# A nanobody against a putative quinol monooxygenase

The surface we are looking at runs from a helical stretch, through a short loop, into a strand, with lysines on both the helix and the strand. It belongs to a putative quinol monooxygenase from Paenibacillaceae, possibly a single domain of that protein, and the binder covering it is a nanobody. All the structures and binding effects we discuss are computed rather than measured, so they may be mistaken.

Here is the target: MIIIHADLNVLPDKKEAFLEAVKPLIRASQAEKGCIRYTLMHEVGEEKLIYTFVEEWEDQAALDFHNATDHFITFDKLVPSLTSGKTMKVLTTTDTK

And here is the starting nanobody: QVQLVESGGGLVQAGGSLRLSCAASGRTSNITAQGWFRQAPGKEREFVAVVNSRGGNTDYAHSVKGRFTISRDNAKNTVYLQMNSLKPEDTAVYYCAVEVRRGYYIFYYYWGQGTQVTVSS

Folding the sequences together gives this model.
Amino acid sequence: MIIIHADLNVLPDKKEAFLEAVKPLIRASQAEKGCIRYTLMHEVGEEKLIYTFVEEWEDQAALDFHNATDHFITFDKLVPSLTSGKTMKVLTTTDTK
Amino acid sequence: QVQLVESGGGLVQAGGSLRLSCAASGRTSNITAQGWFRQAPGKEREFVAVVNSRGGNTDYAHSVKGRFTISRDNAKNTVYLQMNSLKPEDTAVYYCAVEVRRGYYIFYYYWGQGTQVTVSS
Repeated sequence: MIIIHADLNVLPDKKEAFLEAVKPLIRASQAEKGCIRYTLMHEVGEEKLIYTFVEEWEDQAALDFHNATDHFITFDKLVPSLTSGKTMKVLTTTDTK
Repeated sequence: QVQLVESGGGLVQAGGSLRLSCAASGRTSNITAQGWFRQAPGKEREFVAVVNSRGGNTDYAHSVKGRFTISRDNAKNTVYLQMNSLKPEDTAVYYCAVEVRRGYYIFYYYWGQGTQVTVSS
């Protein structure tokens, strides 16, 4: 299983545009065969516009497929205009027995 | 930590050509991608083209594919946008942008000041 935590630092004037762009991405990603989890999270009570994608993929082939999808590529091209930066953690686990 | 200086904008008639340049200075070894965006009056900033620093892979917005070419001169830390067959709808402020890796997991975006491109009919 591959786990991704991606923090996105959303620009103050881009919150609405960001959340609208994320909705079709999440729906399409959750429909992919190899997708275990695909969610966008925000810390309760946090006023900073830091949003976290929490993704879980069955294997590398599933993640590679996702990265080539139109819904991911379309969103990824927008990220520089909606955010000031991001973090990307990619973890491999064997905890799904 | 990265400064971007854009040049090459101007006024051109429809069907003409322009070449935009974006010179990067500072900590340029950590640049992972370089690209161009544009913003027409009253519209959102939109993606135009990108080149990855490794492998040199490129991608384009559908509206400019076949007319625009992005390229990079690694020796000069400069990215170019060759714009051919320009149309009035290409009129916009063009912005250079870079993605910079800062640390193991952390990425930041830096922008140039923008250069105006005006295409008259």

We number each chain sequentially, without an antibody numbering scheme. The nanobody's CDR3 pairs backbone to backbone with the target's strand, from S84 to M88. From the framework, F37 and W111 rest on the target's P80 and S81, F47 lies against target K77, and E44 forms a salt bridge with target K14.

Every mutation is in the nanobody. Each mutant is built on, and compared with, the best design so far, which we call the parent sequence.

## CDR3 and the charge pairs around it

We begin with F107->P. This CDR3 phenylalanine lies against the target's K86, and their backbones share a hydrogen bond. The mutation is predicted to impair binding severely, and no reliable pose emerges. Proline has no amide hydrogen and restricts the backbone, so it probably disrupts the strand pairing as well as removing the ring.

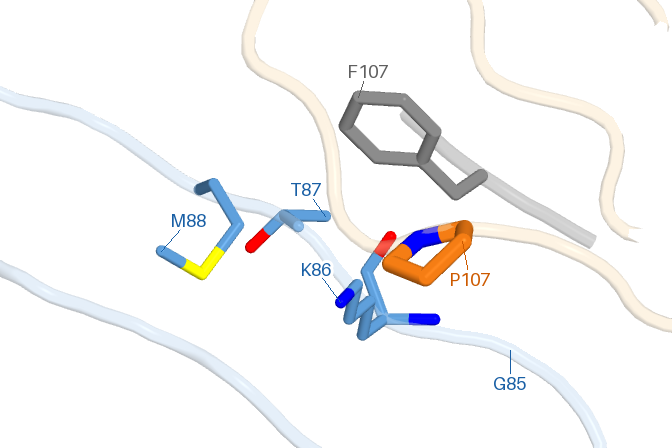
F107->P laid onto the parent's pose near target G85 to M88, with the old side chain gray, the new one orange and target residues blue. In every panel, a dashed line is a polar contact in that particular model; the text counts only contacts that most of the models share.

Two residues back, Y105->V replaces a tyrosine that bonds to the backbone of target M88 and leans on M88 and K89. This mutant scores below the parent sequence, and its placement is uncertain. Valine could make the same backbone bond, so perhaps its branched shape suits this spot poorly.

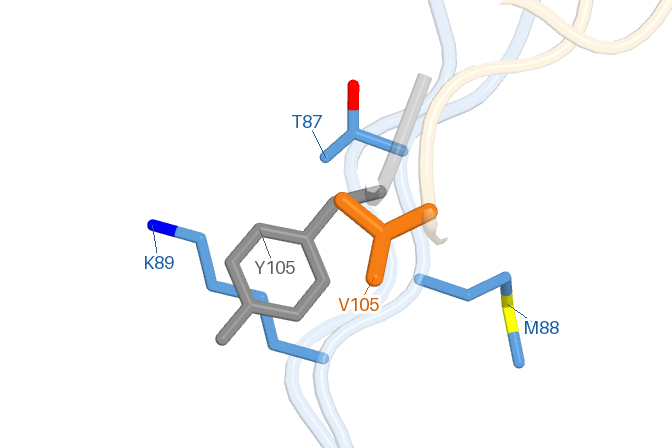
Y105->V beside target T87, M88 and K89.

Now take D59->N/F107->L/Y109->L. D59, in CDR2, forms a salt bridge with target K77, and F107 sits on target K86. Y109 covers the target's V79, P80 and G85 and bonds to the backbone of S84. The combination scores far below the parent, with no dependable pose. A charge and both rings disappear together, so we cannot apportion the blame.

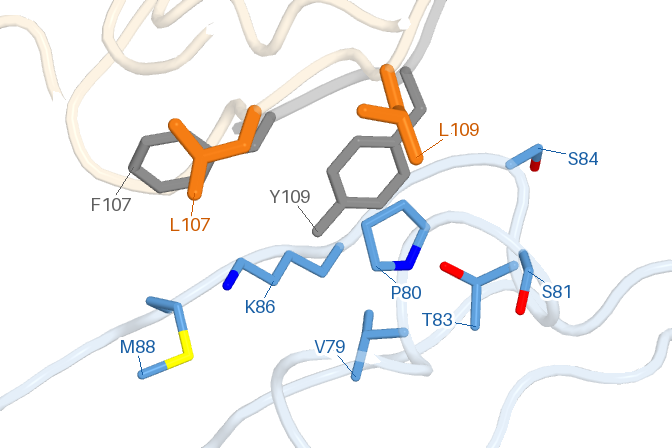
Y109->L and F107->L laid onto the parent's pose, near target V79, P80, S84 and K86.

D59->H/E99->G/F107->L also alters the partners of the target's K77 and K86, this time including E99, which forms a salt bridge with K86. Predicted binding is greatly impaired, and the model cannot settle on a complex. Plausibly those lysines miss their acidic partners, though the leucine could also be responsible. We still have our starting sequence.

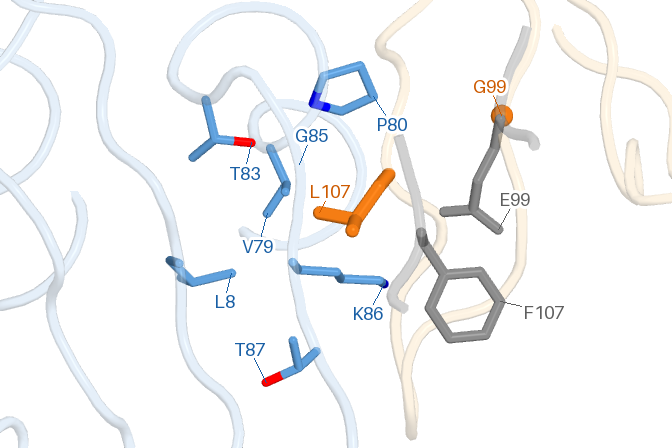
F107->L and E99->G laid onto the parent's pose, near target G85, K86 and T87.

## Along the target's strand

I106->T changes a CDR3 residue that only grazes target K86 and T87. It is predicted to improve binding, and the mutant becomes the parent sequence. Threonine grazes the same residues, so the contacts offer no explanation, although it does keep a strand-friendly branched shape while being more polar.

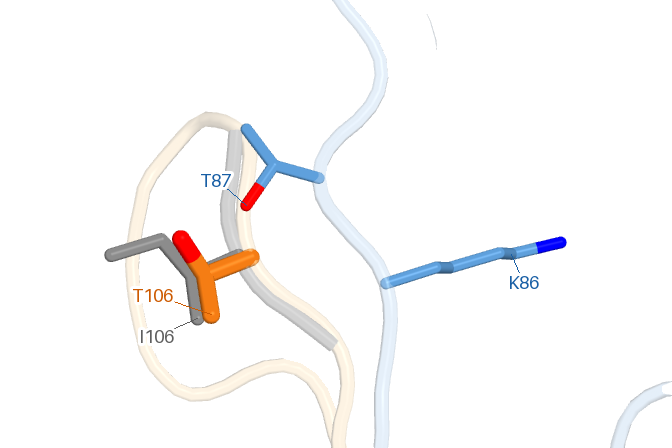
I106->T beside target K86 and T87.

With Y108->L, we replace a tyrosine that brushes target S84 and G85. The mutant scores above its parent, so we carry the leucine forward too. Its contact is just as faint. The large ring seems unnecessary here, but the source of the gain is unclear.

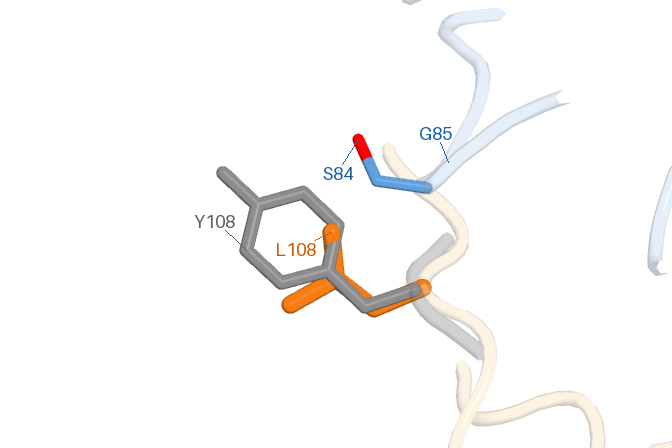
Y108->L beside target S84 and G85.

Consider E99->Q/L108->V/Y109->F. E99 pairs with target K86, L108 skims target S84 and G85, and Y109 now rests on target S84 as well as V79, P80 and G85. Together these mutations are predicted to impair binding badly, leaving no trustworthy pose. Each looks conservative, but the lost charge, the lost hydroxyl or the new branching could matter.

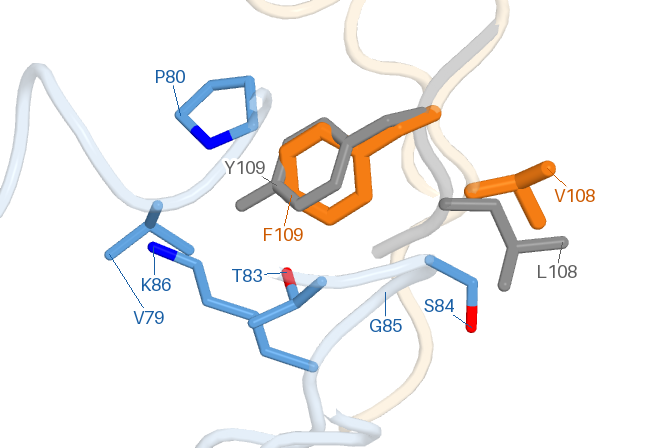
Y109->F and L108->V laid onto the parent's pose, near target V79, P80 and T83 to K86.

## CDR2 and the flanks of the strand pairing

N57->S alters a CDR2 residue with no lasting contact to the target. The mutant scores about level with the parent sequence, which stays. Serine makes no steady contact either, as we might expect from one small polar residue replacing another.

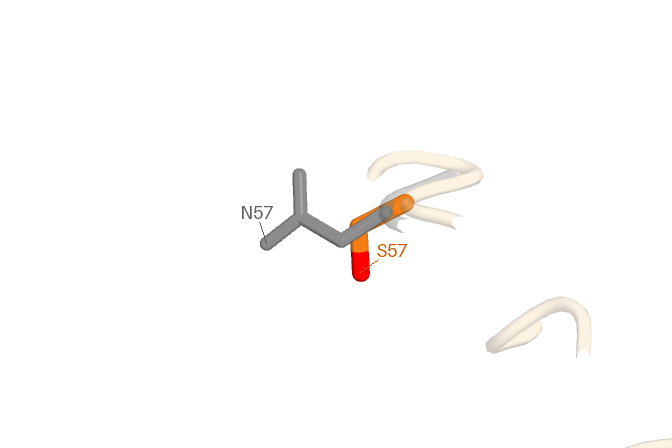
N57->S, with no target residue close enough to draw.

D59->Y/L108->M/Y109->E changes the salt-bridge partner of target K77, the light contact with target S84 and G85, and the ring over target V79 and P80. It scores far below the parent and cannot be placed with confidence. A carboxylate probably suits that nonpolar patch poorly, but the other mutations cloud the picture.

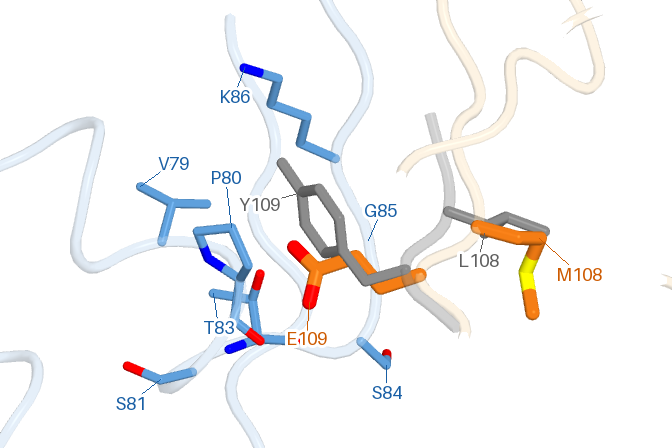
Y109->E and L108->M laid onto the parent's pose, near target V79, P80, S84 and G85.

Next comes N52->K/Y104->P/Y105->G. Neither N52 nor Y104 touches the target steadily, while Y105 has its backbone bond to target M88 and its ring against M88 and K89. This mutant is predicted to improve binding, and all three mutations join the parent sequence.

K52 makes no steady contact, P104 just reaches target M88, and G105 keeps the backbone bond. Elsewhere, the nanobody's T106 gains a hydrogen bond to target T87, and its E99 loses the salt bridge to target K86. Proline followed by glycine often favors a turn, so the loop may be better shaped, though no single mutation can take the credit. With glycine accepted here, valine's earlier trouble may have been shape more than a missing ring.

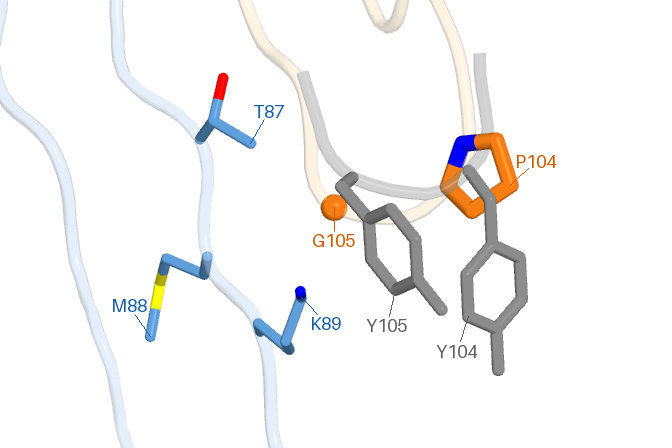
Y105->G and Y104->P beside target T87, M88 and K89.

## The helix-to-strand junction and the outlying loops

Y109->A trims the side chain covering target V79, P80, S84 and G85, at the residue that bonds to the S84 backbone. The mutant scores far below the parent sequence, and no convincing pose remains. Here we have a lone mutation, so we can infer that the tyrosine matters, probably because a methyl group cannot cover that patch.

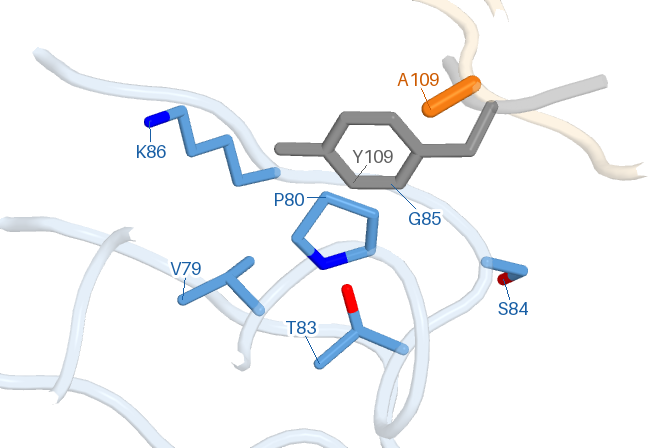
Y109->A laid onto the parent's pose, near target V79, P80, S84 and G85.

G103->A adds a methyl group at a CDR3 position with no stable target contact. Predicted binding is essentially unchanged, and we keep glycine. Alanine also stays clear, and the loop apparently has room for it.

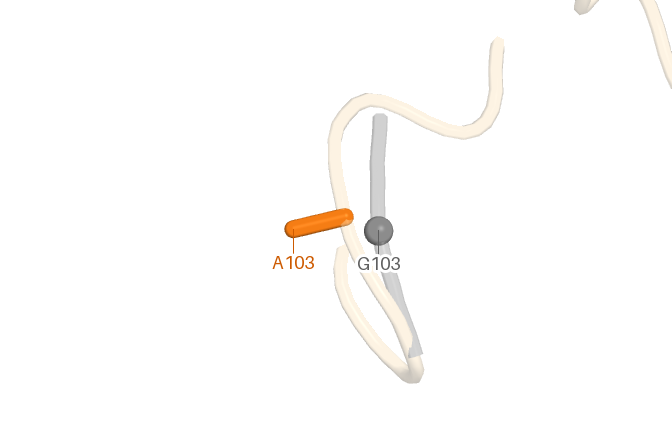
G103->A, with no target residue within drawing range.

In CDR2, G55->S changes another glycine that lies off the interface. The result is a near tie with the parent, which stands. Serine finds no regular partner on the target, which likely explains the indifference.

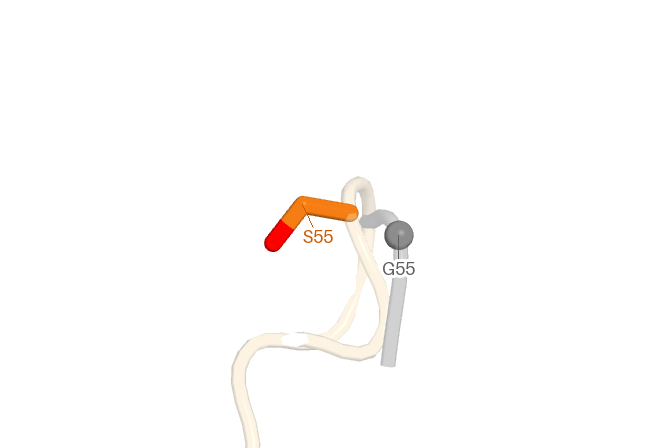
G55->S, with no target residue near enough to show.

What about R101->M, which removes a CDR3 charge that has no steady target partner? It scores about the same as the parent, so arginine stays. Methionine does not engage the target either, suggesting that this charge contributes little.

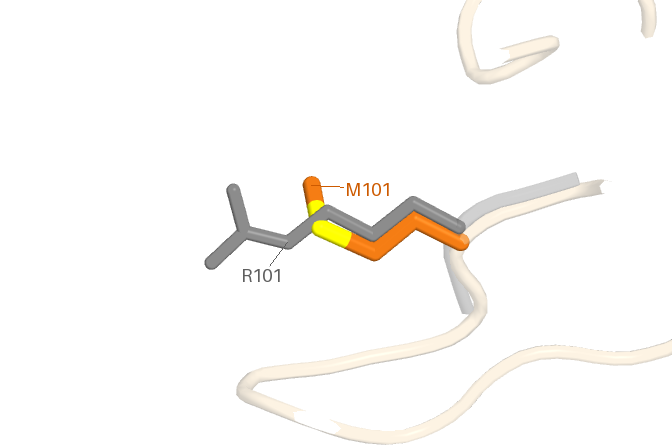
R101->M, with no target residue close enough to appear.

D59->W/E99->W/Y109->I replaces the aspartate paired with target K77, the glutamate that now only brushes target K86, and the tyrosine over target V79 and P80. We get a large predicted impairment of binding and no credible pose. Losing the tyrosine might suffice, though the bulky tryptophans could also crowd the interface.

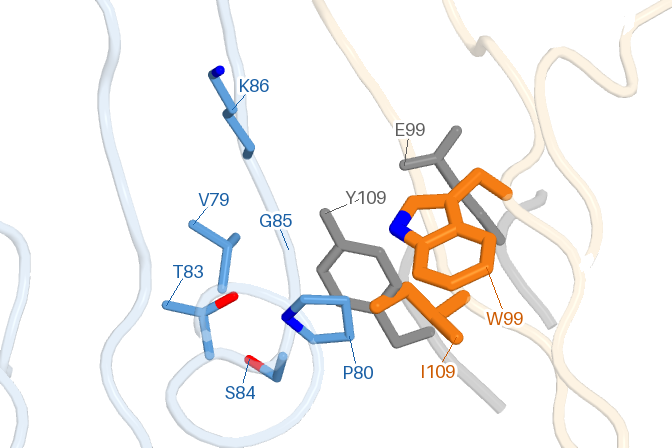
Y109->I and E99->W near target V79, P80, G85 and K86.

Y109->R puts a long, charged side chain where the ring meets target V79, P80, S84 and G85. It scores far below the parent, again without a reliable pose. Length alone seems insufficient, and a positive charge is probably unwelcome on a largely nonpolar patch flanked by lysines.

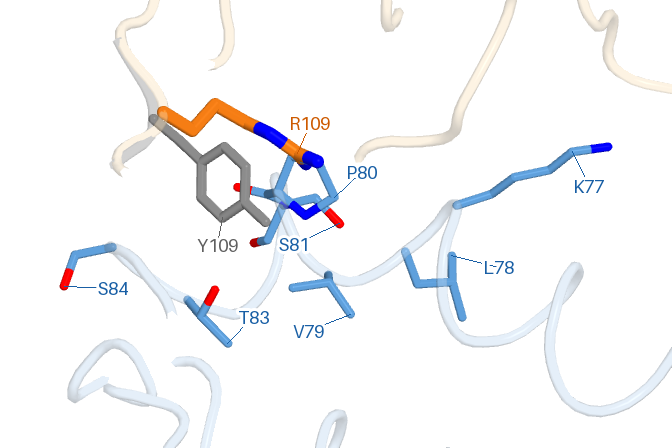
Y109->R laid onto the parent's pose, near target K77 to S81, T83 and S84.

## The middle of the strand pairing

F107->N returns us to the residue that lies on target K86 and bonds to its backbone. The mutation is predicted to impair binding. Asparagine keeps the backbone bond but loses the packing, which suggests that the ring earns its place against the lysine. The penalty is smaller than proline's on the starting sequence, consistent with the pairing surviving.

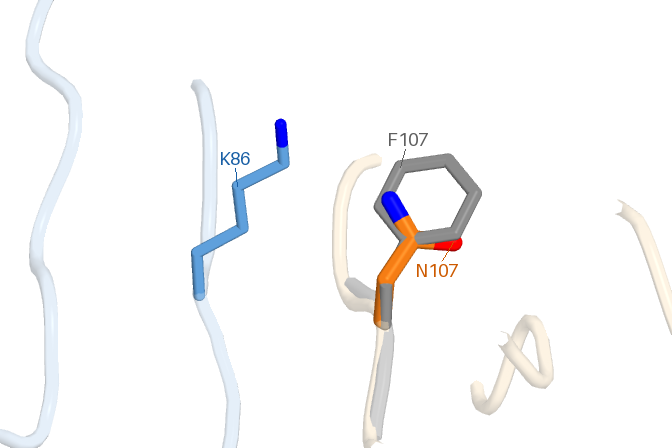
F107->N beside target K86.

T106->I restores the original residue where threonine now hydrogen-bonds to target T87. The mutant scores roughly even with the parent, so threonine remains. Isoleucine only grazes target K86 and T87, so the hydrogen bond appears to be worth little, and threonine's earlier advantage may depend on the surrounding loop.

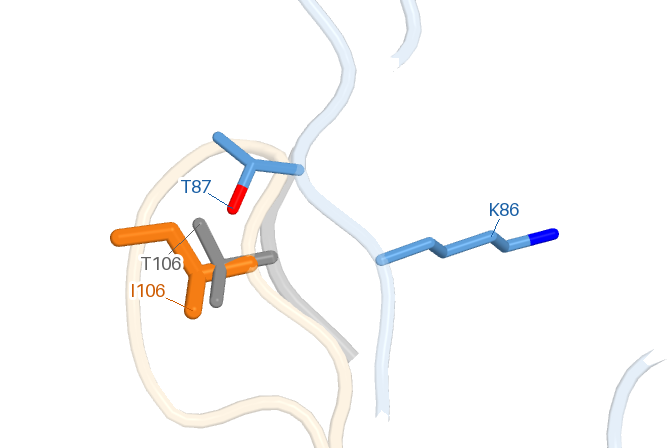
T106->I beside target K86 and T87.

F107->L/L108->F/Y109->L changes the ring on target K86, the leucine skimming target S84 and G85, and the ring on target V79 and P80. It scores far below the parent and yields no firm pose. The stretch stays hydrophobic, so shape likely matters too, though we cannot separate the three effects.

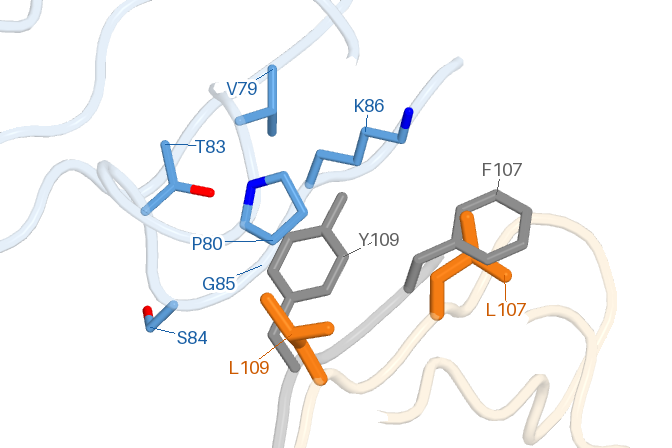
Y109->L and F107->L laid onto the parent's pose, near target V79, P80 and T83 to K86.

## The whole interface

The best design carries N52->K/Y104->P/Y105->G/I106->T/Y108->L. It scores far above the starting nanobody, and its predicted interface is moderately confident.

Its sequence is: QVQLVESGGGLVQAGGSLRLSCAASGRTSNITAQGWFRQAPGKEREFVAVVKSRGGNTDYAHSVKGRFTISRDNAKNTVYLQMNSLKPEDTAVYYCAVEVRRGPGTFLYYWGQGTQVTVSS

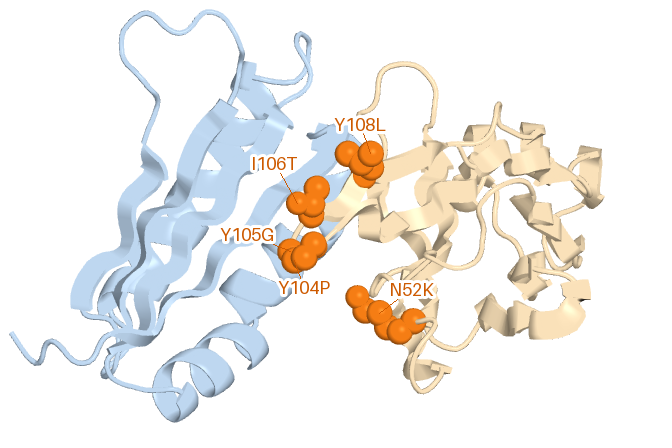
The whole final complex, with the target pale blue, the binder pale orange and side chains that differ from the start as orange spheres.

So what does this target want? The predictions favor a CDR3 that pairs with the target's S84, K86 and M88 through the backbones of nanobody positions 109, 107 and 105. They favor tyrosine at 109, covering target V79 and P80, and phenylalanine at 107, lying on target K86. Around those anchors, they favor leucine at 108, threonine or isoleucine at 106, and proline and glycine at 104 and 105, which were tested only together with K52.

The modelled interface also retains the nanobody's aromatic F37, F47 and W111 against the target's helix, and its acidic E44 and D59 against target K14 and K77, though none was changed in isolation. Nanobody positions 55, 57, 101 and 103 tolerate the mutations tried without gain. What the predictions disfavor is valine at 105, proline or asparagine at 107, alanine or arginine at 109, and combinations that replace either anchoring ring.